Fitting a minibinder to a charged, partly greasy surface

The chemical problem at this site was one of mixed character. Arginines and acidic side chains lay among leucines, a methionine and a tryptophan, so a binder had to cover greasy surface without stranding charges away from water. The target was a tetratricopeptide repeat protein from Acidobacteriota, possibly a single domain of it.

The target sequence was: MFELKRLSMSAIPAALARAERYRLLNEPEEAQSICEDILHVDPSNRDAIVTLILALTDAFPRGAGNAVSRAQEYVAKLGSEYERSYYAGIVAERRARALLDRGGPGRALPAGDWLREAMRAFERAEAVKPVDNDDALLRWNACVRLFQHHPELMVTDEERTAPLMLE

The starting minibinder, 69 residues with two helices joined by a loop, was: LKLTAAERRELAAIYEASRARRLQIMQDFWNQGRDEPDDPEYVAAMEQAEADLLEAVRALVRRVRRREQ

Every structure and outcome here reflects a prediction model's view of the interface, not a laboratory measurement. Each step edited the incumbent, the best binder so far, and was judged against it.

The first step combined R22V, L23I, Q32F and R58E. The binder's Arg22 had touched target Leu109 and formed salt bridges with Asp113 and Asp157. Its Leu23 lay on target Trp114, its Arg58 on Leu164, and its Gln32 had no lasting partner. The predicted association was disfavored relative to the incumbent. The variant could not be placed reliably and was dropped. Losing the salt bridges was a plausible cause, though no edit was isolated.

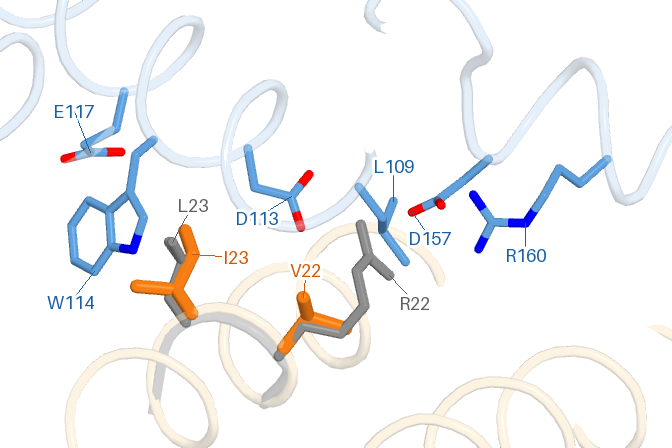
R22V and L23I are overlaid on the earlier pose near target Leu109, Asp113, Trp114 and Asp157, with old side chains gray, new ones orange and target residues blue. Each close-up shows one of several predicted models, with close polar atoms joined by dashes; the text follows the consensus of the predictions, so the two can differ.

Next came L53Y alone, in the second helix, where leucine rested against target Asp157 and Thr161. With this edit, contact was expected to weaken. No dependable pose emerged, perhaps because the space could not take a long, rigid ring. Leucine stayed.

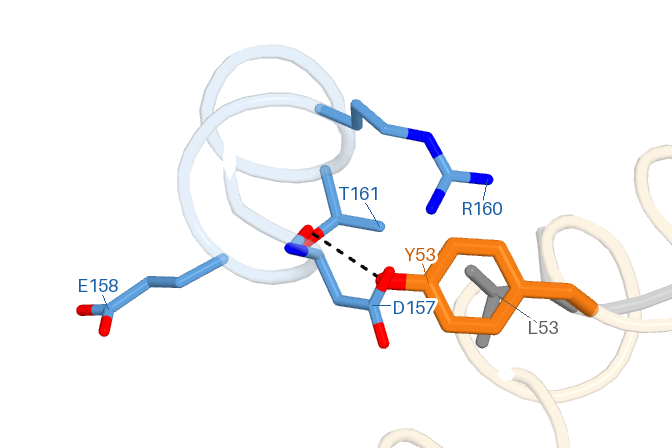
L53Y is shown with target Asp157, Glu158, Arg160 and Thr161.

The third step made Y15F, R19V, V43A and L54F. The binder's Tyr15 had lain against target Asp157, Glu158 and Thr161, hydrogen bonding to the threonine, and its Arg19 against Asp113. Val43 had no regular partner, while Leu54 only grazed target Thr161 and Leu164. Incorporating these edits was predicted to boost affinity greatly, and all four entered the incumbent. Phe54 now covered target Arg160, Thr161 and Leu164. Phe15 and Val19 kept their acidic neighbors, Ala43 remained free, and binder Ser18 gained a hydrogen bond to target Asp157. Fuller packing by Phe54 seemed a reasonable explanation, but the credit belonged to the group.

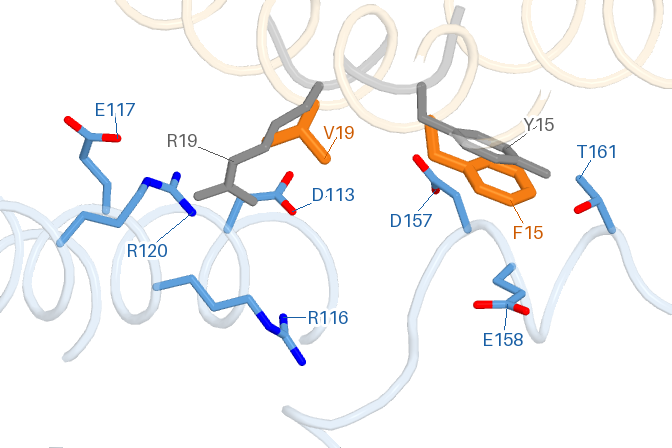
Y15F and R19V are shown with target Asp113, Asp157, Glu158 and Thr161.

V19Q, W30F, P37L and L53Y followed together. The binder's Val19 had touched target Asp113; its Trp30, Val68, Arg95 and Trp114; its loop residue Pro37, Arg107; and its Leu53, Asp157 and Thr161. Modelled binding worsened sharply, leaving no trustworthy pose, and the set was discarded. Since L53Y had already done harm alone, this said little about the other three.

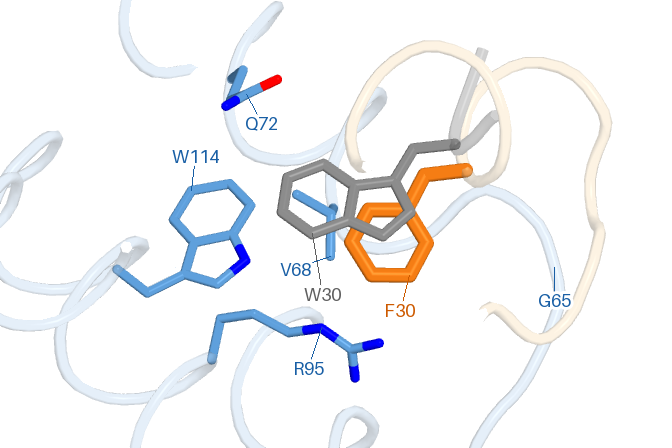
W30F is shown with target Val68, Gln72, Arg95 and Trp114.

The fifth step brought F15Q, D35L, Q48R and E68L. The binder's Phe15 had rested on target Asp157 and Glu158, and its Asp35 paired with Arg95. Gln48 and Glu68 made no consistent contact. In the prediction, the set seemed to hurt binding badly. It gave no credible placement and was not kept. Removing an aromatic surface and a salt bridge at once may have been too costly.

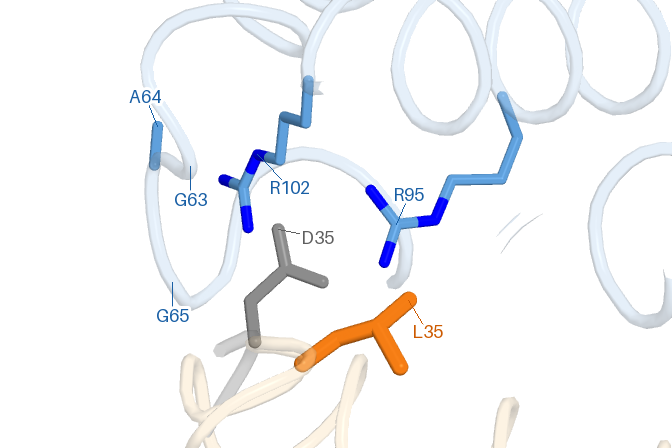
D35L is overlaid on the earlier pose near target Gly63, Arg95 and Arg102.

Then came M26D, in the first helix, where methionine nestled against target Leu99, Pro110 and Trp114. For the binder carrying it, the computed association was favored over the incumbent, which it replaced. Asp26 still touched Leu99, but now formed a salt bridge with target Arg95 and a hydrogen bond with Trp114. A greasy-looking spot thus offered a positive charge and a ring NH, which probably repaid the cost of taking a carboxylate out of water. Elsewhere, binder Glu36 traded its salt bridge with target Arg102 for a backbone hydrogen bond to Arg107. Binder Pro37 left that arginine, Tyr42 met it, and binder Met46 reached target Pro110.

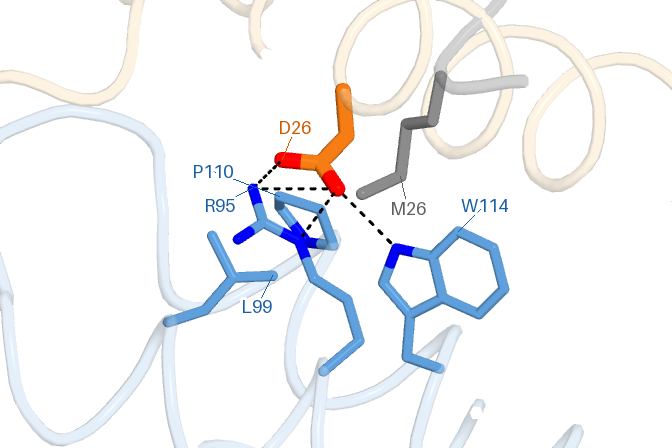
M26D is shown with target Arg95, Leu99, Pro110 and Trp114.

The seventh step applied V19R, D26M, A43I and R65K. The binder's Val19 had touched target Asp113, and its Asp26 had the partners just described. Its Ala43 now sat against target Pro105, and its Arg65 against Glu167, hydrogen bonding to the backbone. Contact was expected to weaken greatly, and the incumbent stood. Arg19 found a salt bridge with target Glu158, but Met26 returned to purely nonpolar packing, Ile43 lost the proline, and Lys65 only brushed Glu167. Hydrogen bonds from binder Ser18, Gln27 and Glu36 also vanished. Undoing M26D likely contributed, and a new salt bridge did not rescue the set.

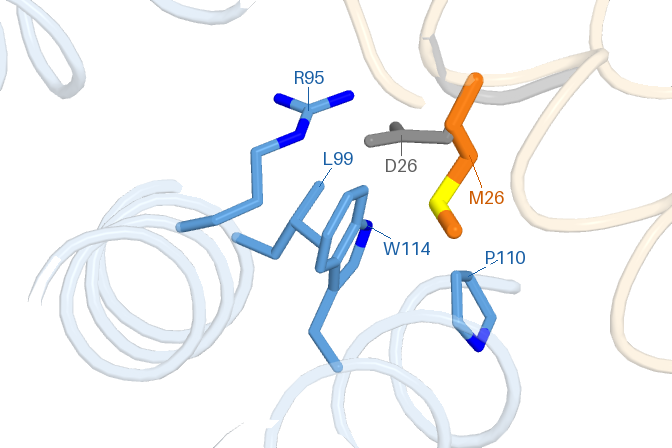
D26M is shown with target Arg95, Leu99, Pro110 and Trp114.

D35P changed the loop, where aspartate held target Arg102 through packing, a salt bridge and a backbone hydrogen bond. Incorporating it was predicted to reduce affinity, so aspartate stayed. Proline kept only the backbone bond, although binder Gln27 and Asn31 picked up target Val68 and Ser69. Removing an acid near the target's arginines, or stiffening the loop, could have explained the loss.

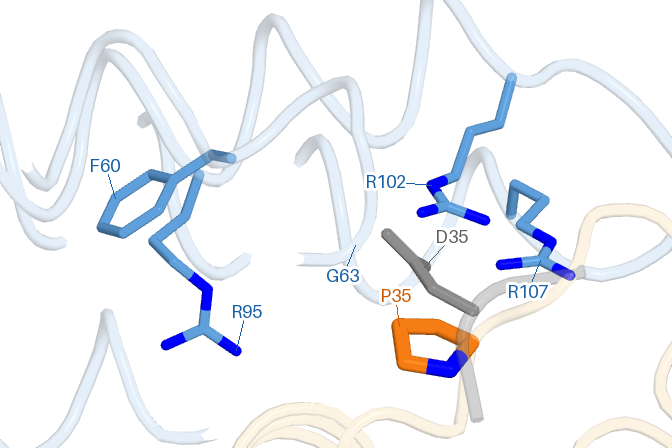
D35P is shown with target Gly63, Arg95, Arg102 and Arg107.

V61A shortened a second-helix side chain that leaned on target Met165. Predicted binding held, and the edit was not adopted. Alanine merely skimmed Leu164 and Met165, while binder Val57 reached the methionine and perhaps compensated.

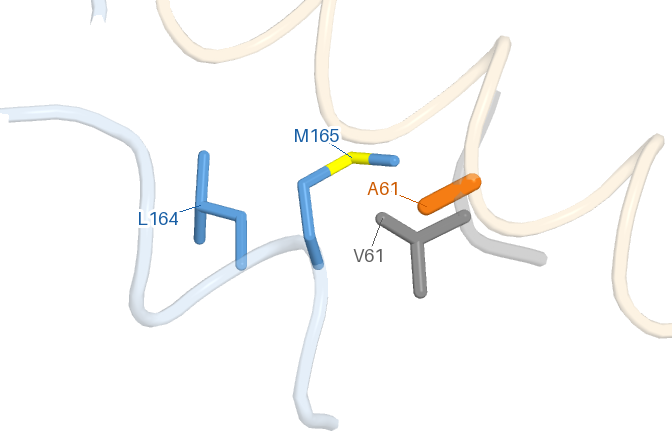
V61A is shown with target Leu164 and Met165.

The tenth step was W30S, replacing a binder tryptophan that lay against target Val68 and Arg95. It seemed to help modelled binding and joined the incumbent. Serine made only light contact with target Gly65, Asn66, Val68 and Arg95. Binder Gln27 gained contact with target Trp114, while binder Asp35 lost its salt bridge to Arg102. The contacts did not clearly explain the gain, though shedding bulk may have let the helix settle.

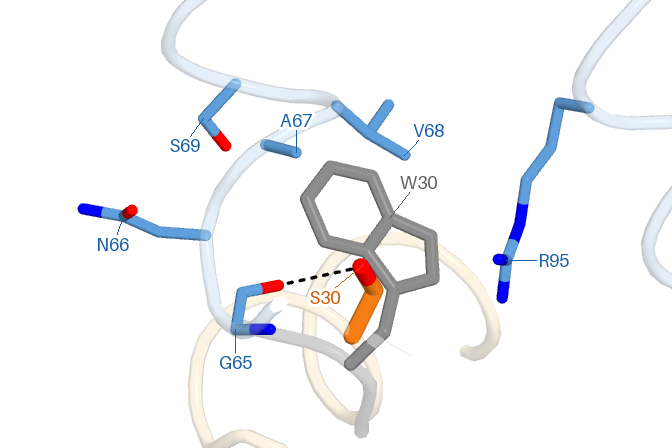
W30S is shown with target Gly65, Asn66, Val68, Ser69 and Arg95.

R58H altered a binder arginine that ran along target Leu164. The predicted association was on par with the incumbent, which remained. Histidine scarcely reached the leucine, suggesting that this contact mattered little.

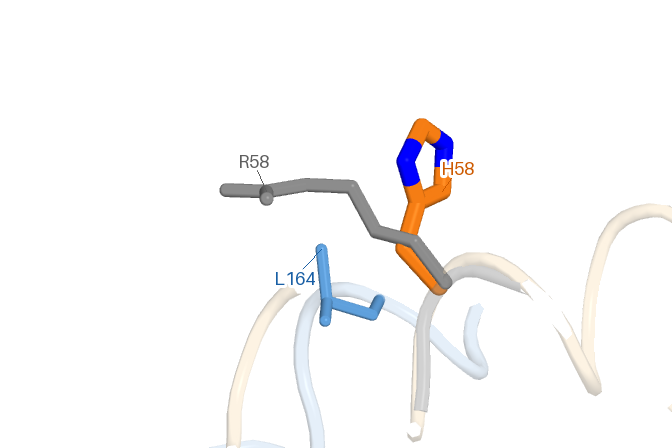
R58H is shown with target Leu164.

L1F enlarged the binder's first residue, which touched target Met165. Contact was expected to persist essentially unchanged, and leucine was retained. Phenylalanine kept the methionine and added a backbone hydrogen bond to target Glu167, possibly worth little at a flexible chain end.

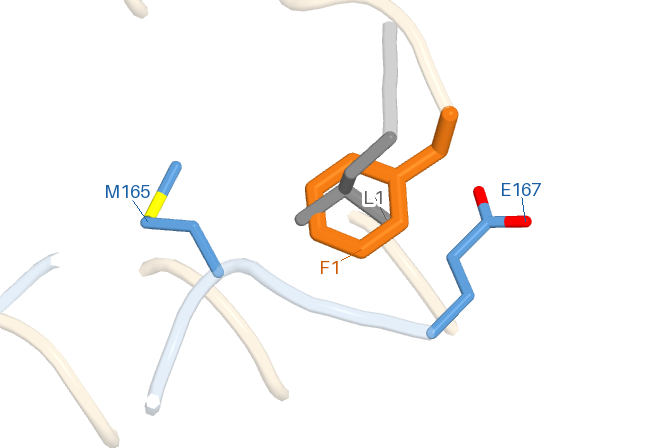
L1F is shown with target Met165 and Glu167.

The thirteenth step combined F15H, D26R, L53R and F54Y. The binder's Phe15, Leu53 and Phe54 had covered the target stretch from Asp157 to Leu164, and its Asp26 engaged Arg95, Leu99 and Trp114. Incorporating these edits was predicted to reduce affinity severely. No convincing pose remained, and none was kept. Arg26 would have faced a like charge in target Arg95, and the other edits made packing residues more polar, but blame could not be apportioned.

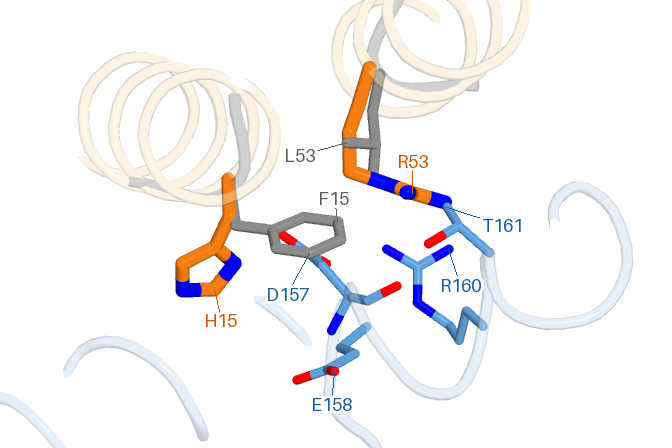
F15H and L53R are overlaid on the earlier pose near target Asp157, Glu158, Arg160 and Thr161.

L3V trimmed another binder leucine lying on target Met165. Computed binding held, and the incumbent was unchanged. Valine hardly met the methionine, so this contact appeared peripheral.

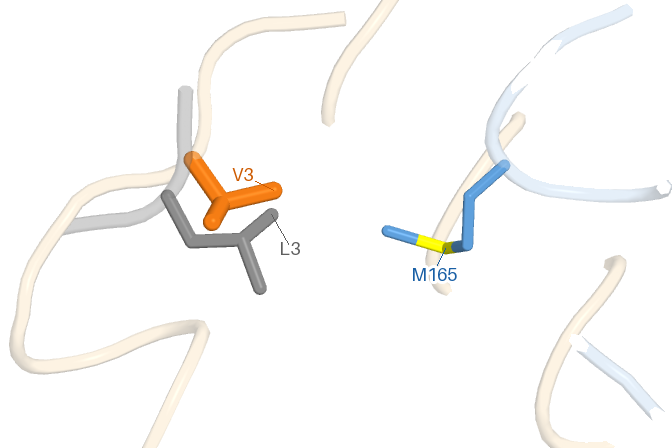
L3V is shown with target Met165.

E50Y replaced a second-helix glutamate paired with target Arg160. It seemed binding-neutral in the model and was not taken up. Tyrosine lay against target Leu109 and Arg160, and binder Asp26 gained a salt bridge with target Arg107. Meanwhile binder Ser18, Val19 and Arg22 lost contacts with target Asp157, Asp113 and Leu109, respectively. Gains and losses apparently cancelled.

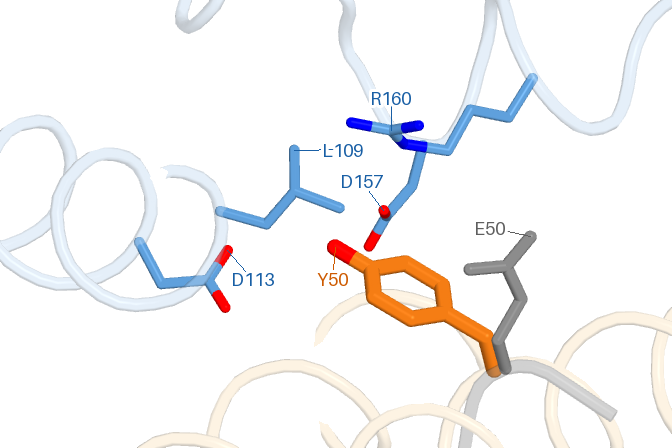
E50Y is shown with target Leu109, Asp113, Asp157 and Arg160.

E36Q neutralized a binder loop residue that made a backbone hydrogen bond with target Arg107. The modelled association matched that of the incumbent, which stayed. The bond survived, presumably because it did not need the charge.

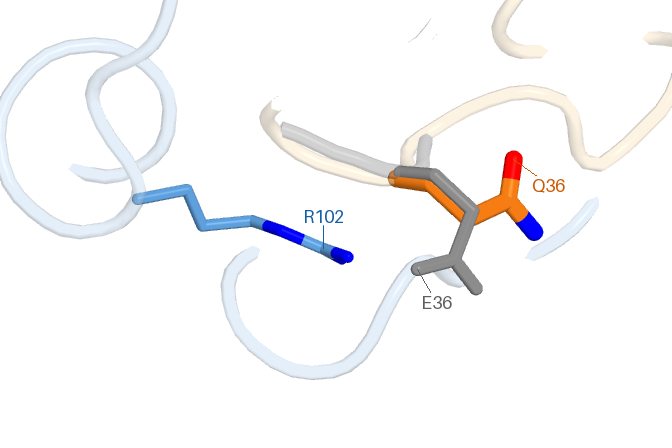
E36Q is shown with target Arg102.

The best design overall therefore carried Y15F, R19V, M26D, W30S, V43A and L54F. It was predicted to bind far better than the start, with a confidently modelled interface.

Its sequence was: LKLTAAERRELAAIFEASVARRLQIDQDFSNQGRDEPDDPEYAAAMEQAEADLFEAVRALVRRVRRREQ

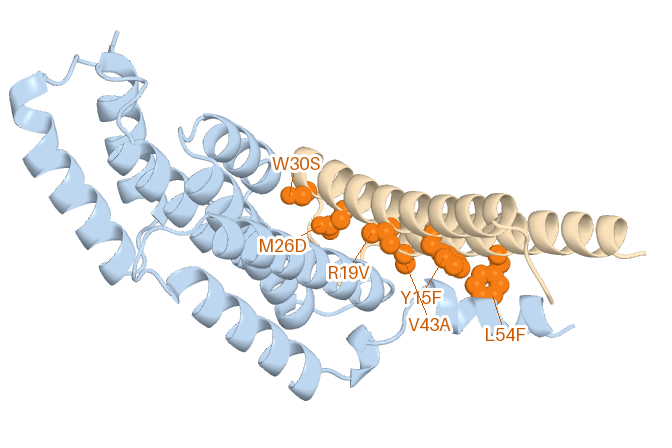
The final complex shows the target in pale blue, the binder in pale orange and the side chains that differ from the start as orange spheres.

Taken together, the predictions favored an acid at binder position 26, facing target Arg95 and Trp114, a small serine at 30, and aspartate over proline at 35. Along the target helix from Asp157 to Leu164, they favored leucine at binder position 53 and, on evidence from grouped edits only, phenylalanines at 15 and 54. Binder Val19 and Ala43 had similarly shared support, and Arg22, bridging target Asp113 and Asp157, seemed worth keeping. Binder positions 1, 3, 36, 50, 58 and 61 each tolerated the substitution tried. The predictions argued against tyrosine at 53 and giving up the acid at 26, and less directly against polar replacements for the packing residues at 15, 53 and 54.